User: A phenylalanine sits in a loop at this site on the target, a SixA phosphatase family protein from an unclassified Rhizobium. The binder is an 84-residue minibinder.

Target: MTPPQSQFFRLFLLRHANAAWPEPGGRDFDRALDRKGQADIRDVAIRAYAAGYQPERIVASPARRCKETAQAILDVFGPMAAEFDDTLYDQGPEAYCRLIDRHSADSNVLIVGHNPMIEALAAQFVAEQPGELAFGYPTAGLLIVDFQRPVRLERGAATAVDMIAPL

Starting binder: MALPYEYWKRFTPKEQAFLEDLINEIQHILQKFRRNPELSAAARRELERLRRKFLRYRATGDITGLLEVLGEVERLAARVYGVF

Predicted starting complex, target first:
Amino acid sequence: MTPPQSQFFRLFLLRHANAAWPEPGGRDFDRALDRKGQADIRDVAIRAYAAGYQPERIVASPARRCKETAQAILDVFGPMAAEFDDTLYDQGPEAYCRLIDRHSADSNVLIVGHNPMIEALAAQFVAEQPGELAFGYPTAGLLIVDFQRPVRLERGAATAVDMIAPL
Amino acid sequence: MALPYEYWKRFTPKEQAFLEDLINEIQHILQKFRRNPELSAAARRELERLRRKFLRYRATGDITGLLEVLGEVERLAARVYGVF
């Protein structure tokens, strides 16, 4: 369920799904989802879709595991605006905040990224952590939060709407 | 408590991948345990102790501590399911 657009900005925060260990000589950037990761993100996407959530834009790290995670979202939800942002791979949590700020006038954005950055953002934005985060932010975990307008990316500024994580 | 980005970036890519994999394995096992409705009160108390230990070692990137937690989780599984 989406709140009225004029009152809230919705952030979908998605940690990439589980990835295979790199082959000898392989780059971290090129690590693919493993079979567990593929199954997990399909399940999470289906449950998010069934719950009625409607992301309108994806911004993902260009790392292969994030591209494949984003593709699983697209496969379930259908086409939407999608783009890649290198800084989600090679910079810290401040890069994610800059990205969120750029989209904070929109009704929502879905970000596919990496720990520890994804987990740090969740801990910063949400004072009352969902139980699914009791042991940290899981792979393929989709946290949905709302910011009241005007959007401020400060401690405790968001309310958790849902946390959809692999079973 | 998330592992601070400034600590994370000091690890080599190989160390980062190992640490991430170890953390993910522990997380996954503990979450499945927590979802088990048939856990005894003693097992639930042990799960909470292991949760606190895990979060502390994860916050500092303490691989030795994390390996200890993994071993303890495996021993808990043996007690709960009778596996040996």

How should I read the results?

Expert: Structures and binding effects alike are computed, not measured, and may be mistaken. Each step edits the parent, the best design so far.

User: What does Q27->I do in binder helix 2?

Expert: The modelled interaction gets much weaker. Q27 hydrogen-bonds to the backbone of target F135 and lies against F135 and G136. Isoleucine's side chain cannot make that bond, but no reliable pose emerges, so the cause is uncertain.

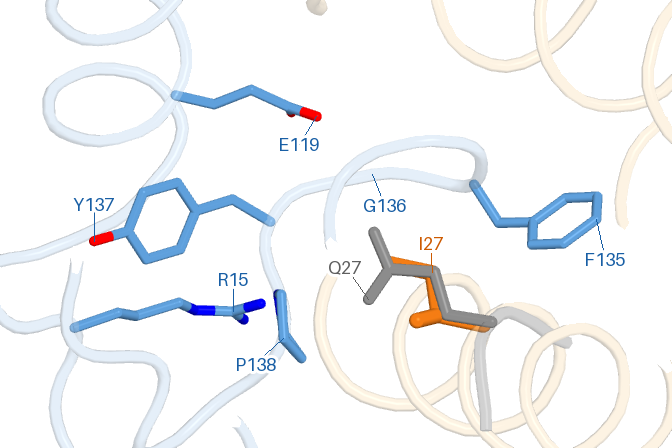
Q27->I near target F135 and G136, with the old side chain gray, the new one orange and target residues blue. Throughout, dashed lines are the polar contacts of just the one model drawn; only those that persist from model to model count as bonds in the text.

User: And L30->A, in the same helix?

Expert: That is a predicted gain, and A30 enters the parent. Both side chains touch target F135, and binder R51 now rests against target A134, although a few neighboring contacts go. The smaller residue may give the ring room to settle.

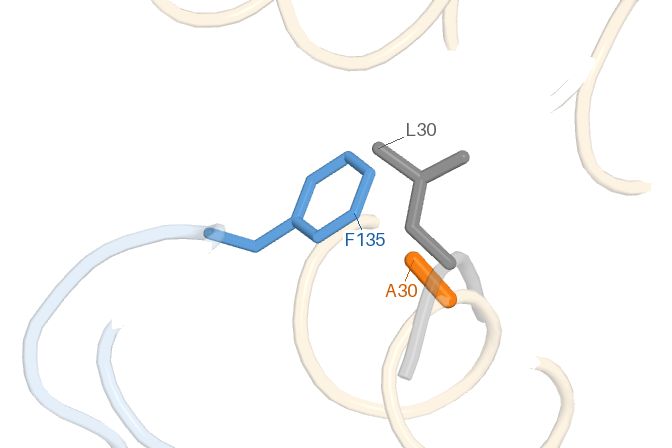
L30->A beside target F135.

User: What about A30->M?

Expert: It is predicted to destabilize the complex greatly. Methionine still touches target F135, and binder R51 gains a hydrogen bond to the A134 backbone. Since alanine outperforms both leucine and methionine, crowding seems likely.

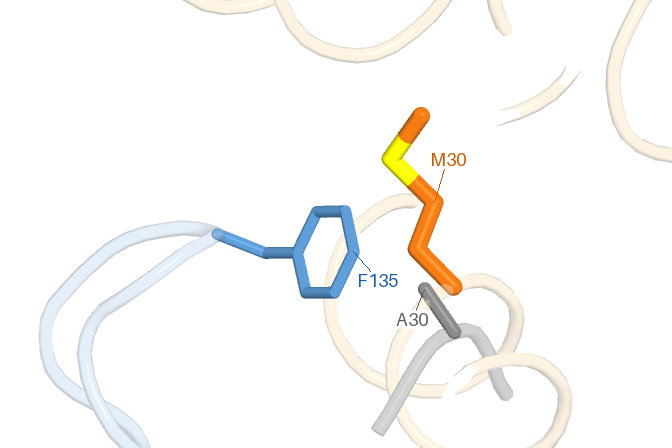
A30->M beside target F135.

User: How does Q31->N fare?

Expert: Predicted binding is weaker. Binder Q31 lies against target E132 and hydrogen-bonds to its backbone. Asparagine, one carbon shorter, holds no steady contact and probably cannot reach. Binder R34 also leaves target F135.

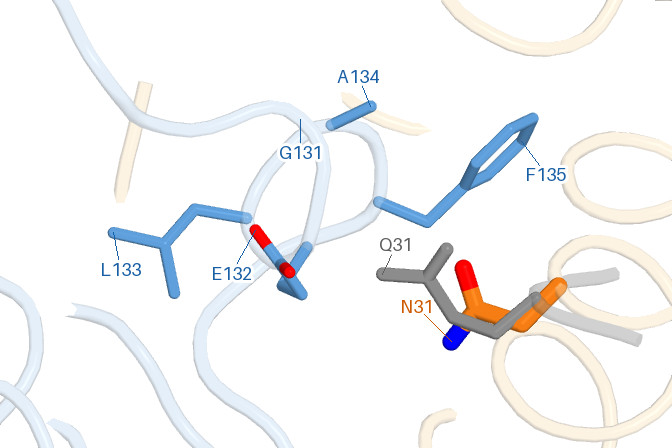
Q31->N near target E132 and F135.

User: And Q27->T?

Expert: A predicted loss. In this parent Q27 simply rests on target F135, whereas threonine bonds to its backbone and touches P138, so the contacts don't explain the result. Both replacements branch close to the backbone, which may suit this helix poorly.

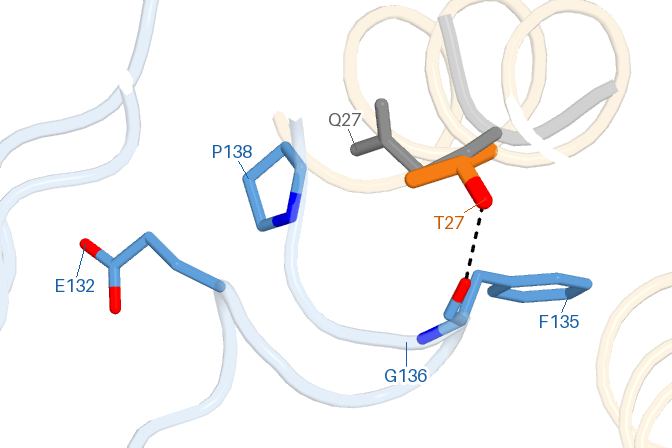
Q27->T near target F135 and P138.

User: What happens with Y5->H in helix 1?

Expert: The modelled interaction gets weaker. Tyrosine spreads across target Q91, G92, P93, P116 and M117, while the smaller histidine finds no stable contact. Binder A2 and W8 also lose touch with the target.

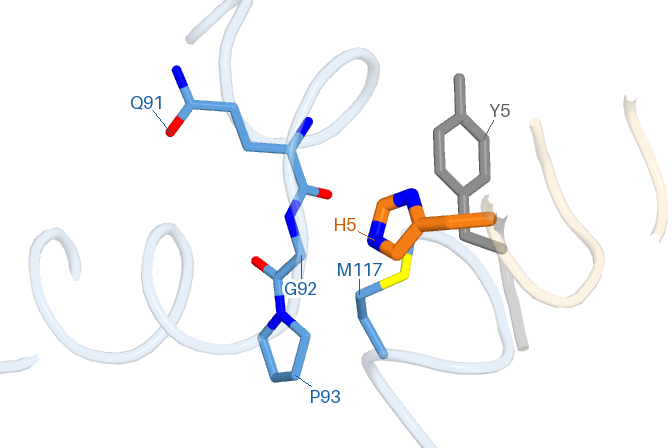
Y5->H near target Q91, G92, P93 and M117, with the old binder overlaid on the new pose.

User: And Y5->T?

Expert: This design is also predicted to bind more weakly. Threonine keeps no steady hold on that patch, and binder A2 and W8 again come away. Tyrosine's longer ring system probably helps seat this end of the binder.

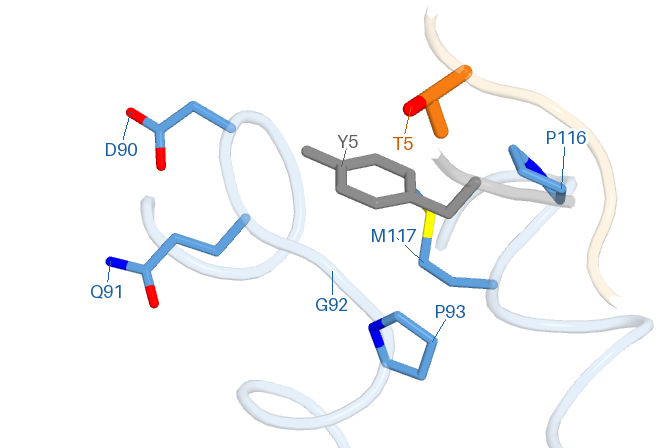
Y5->T near target Q91, P93, P116 and M117.

User: What about A2->F, in the N-terminal loop?

Expert: Predicted binding is essentially unchanged, so the parent keeps alanine. Phenylalanine retains the contact with target E119 and adds A120, but perhaps a loose terminus profits little from extra surface.

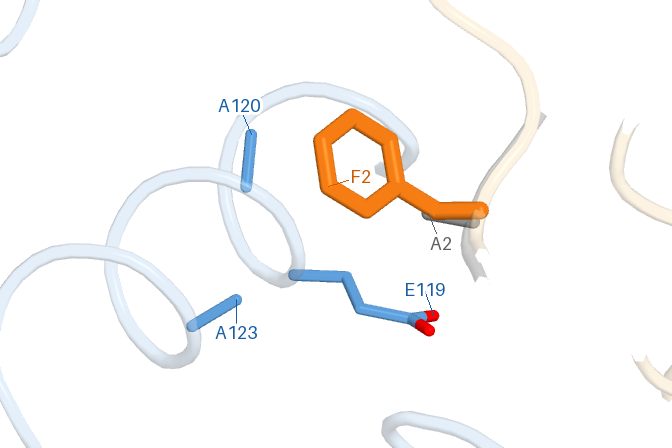
A2->F near target E119 and A120.

User: What does A17->I do in helix 2?

Expert: It is predicted to stabilize the complex, and I17 is carried forward. Alanine only grazes target R31, whereas isoleucine nestles against W21, P22 and R31. The larger nonpolar group plausibly fills space beside the tryptophan and proline rings.

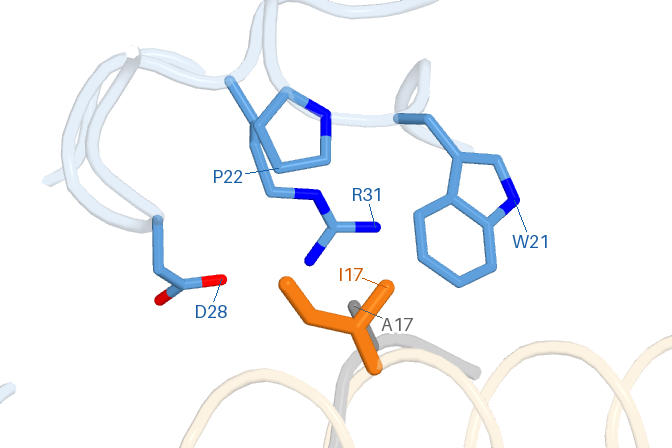
A17->I near target W21, P22 and R31.

User: And R34->K, also in helix 2?

Expert: Predicted binding weakens. Arginine hydrogen-bonds to the backbone of target G131 and touches G131 and A134. Lysine only leans on G131. With the charge unchanged, arginine's reach and bonding geometry seem to be what matter.

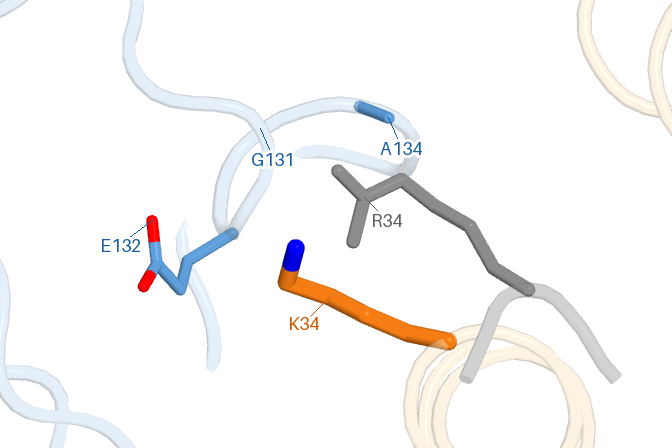
R34->K near target G131 and A134.

User: How about E20->M?

Expert: A large predicted loss. Binder E20, on helix 2, forms salt bridges with target R15 and R31. Neutral methionine cannot pair with those positive charges, a likely cause, though the model finds no trustworthy pose to inspect.

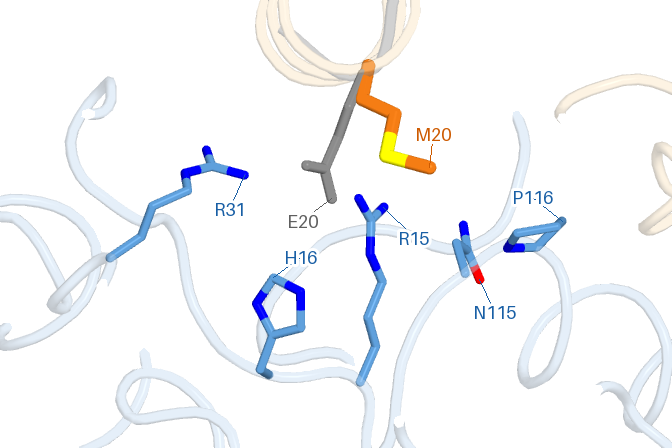
E20->M near target R15 and R31.

User: What does Q31->L do?

Expert: The modelled interaction gets stronger, and L31 joins the parent. It trades the backbone hydrogen bond to target E132 for packing against E132, P138 and A165, suggesting that nonpolar contact is worth more here. Binder I26 now meets target F135 and binder H28 bonds to T139, although helix 1 loses some contact.

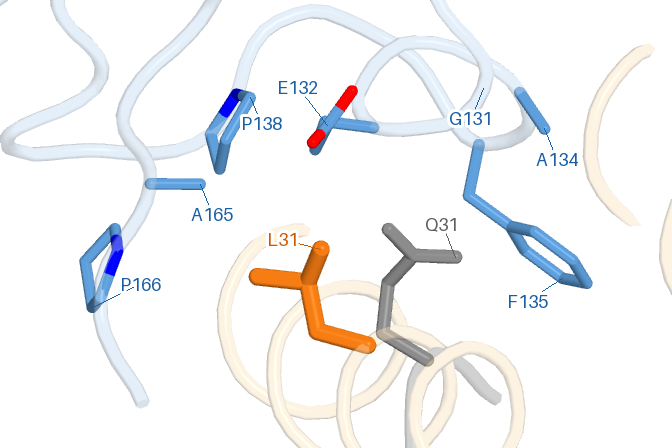
Q31->L near target E132, P138 and A165.

User: And R51->I, in helix 3?

Expert: The design is predicted to bind far more weakly. Arginine lies along target A134 and F135, but isoleucine reaches only F135. Binder I26 and L47 also lose that ring, so the long side chain may help organize its surroundings.

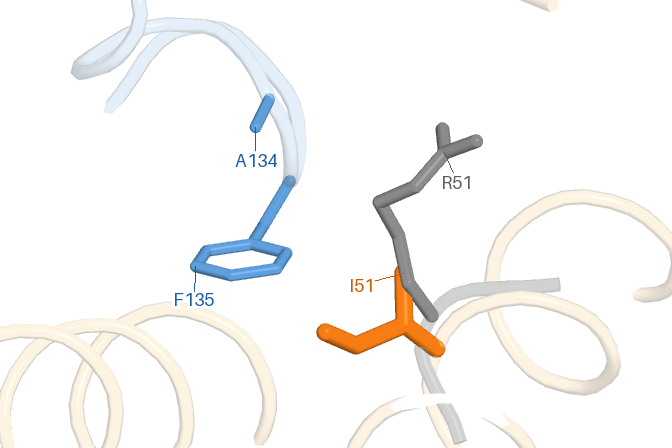
R51->I beside target A134 and F135.

User: What about G71->A in helix 4?

Expert: It makes little predicted difference, and glycine stays. Alanine generally favors helices, but neither residue makes steady contact with the target.

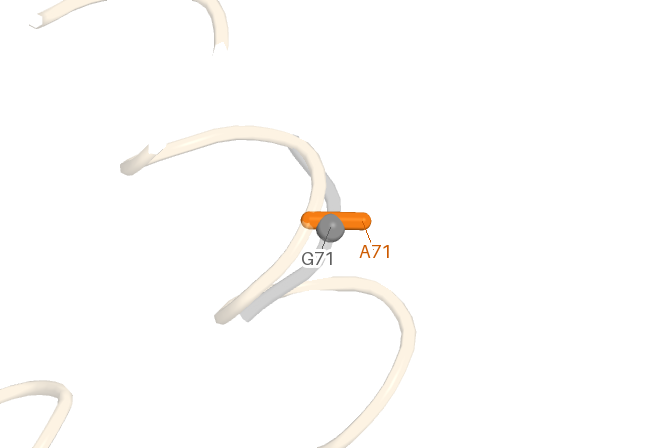
G71->A, with no target residue close enough to draw.

User: And M1->I, at the N-terminus?

Expert: The result is a predicted loss. Both residues merely brush target E119, so local contacts don't account for it. Elsewhere some contacts appear, while binder I26 loses target F135 and binder L31 loses A165.

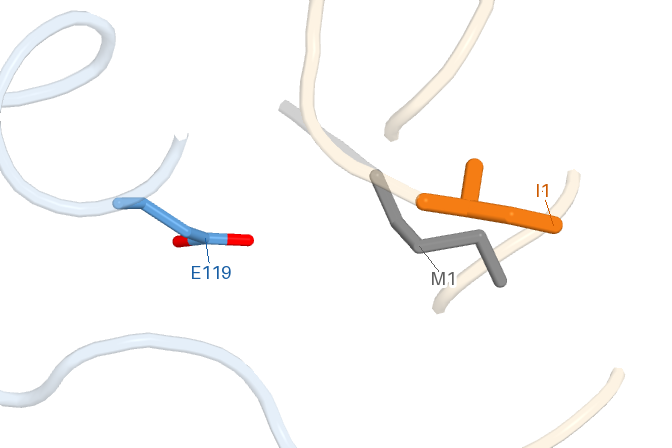
M1->I near target E119.

User: How does L31->K fare?

Expert: It is predicted to destabilize the complex sharply. Lysine gives up leucine's contacts with target E132, P138 and A165. It bonds to the L167 backbone, but comes close to the positive charge of target K36. Repulsion and lost packing probably both contribute.

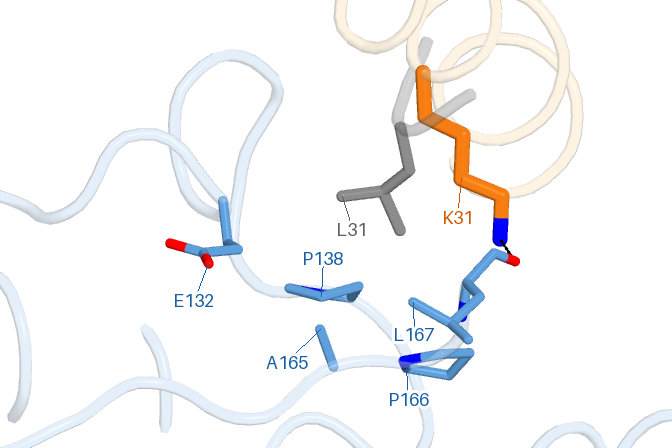
L31->K near target E132, P138, A165 and L167.

User: And I26->M, in helix 2?

Expert: Predicted binding is much weaker. Isoleucine sits against target F135, which methionine hardly reaches, and binder F18 loses target W21. The compact, branched shape may support the ring better than a flexible chain does.

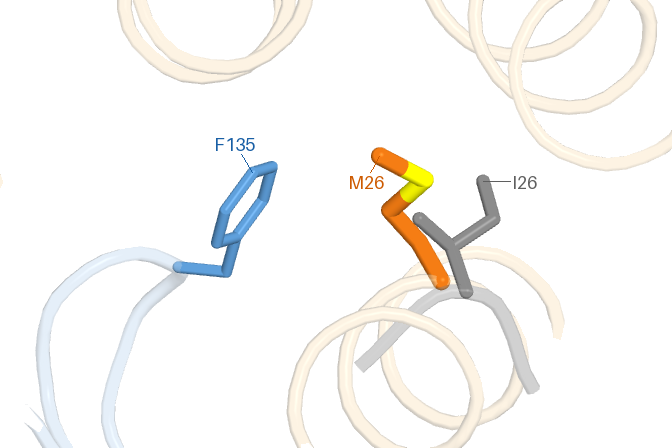
I26->M beside target F135.

User: Which design comes out best, and what does this target want?

Expert: The design carrying L30->A, A17->I and Q31->L, which is predicted to bind far more tightly than the start.

Final binder: MALPYEYWKRFTPKEQIFLEDLINEIQHIALKFRRNPELSAAARRELERLRRKFLRYRATGDITGLLEVLGEVERLAARVYGVF

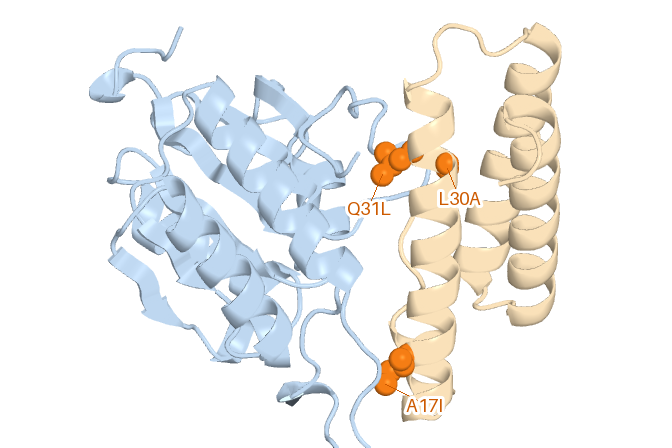
The final complex, with the target pale blue, the binder pale orange and the changed side chains as orange spheres.

The predictions favor a fitted cradle around target F135, formed by binder I26, Q27, A30, L47, R51 and F54. Position 30 does best small, 26 with isoleucine, 27 with glutamine and 51 with a long arginine. The roles of L47 and F54 rest on contacts alone.

They also favor nonpolar side chains on either side: isoleucine at binder position 17 against target W21 and P22, and leucine at 31 against P138 and A165. Binder E20 supplies the negative charge for target R15 and R31, arginine is preferred at 34 near target G131, and tyrosine is preferred at 5.

The changes they disfavor are bulk at binder position 30, isoleucine or threonine at 27, a short amide or a positive charge at 31, smaller residues at 5, isoleucine at 1, and removing the charge at 20.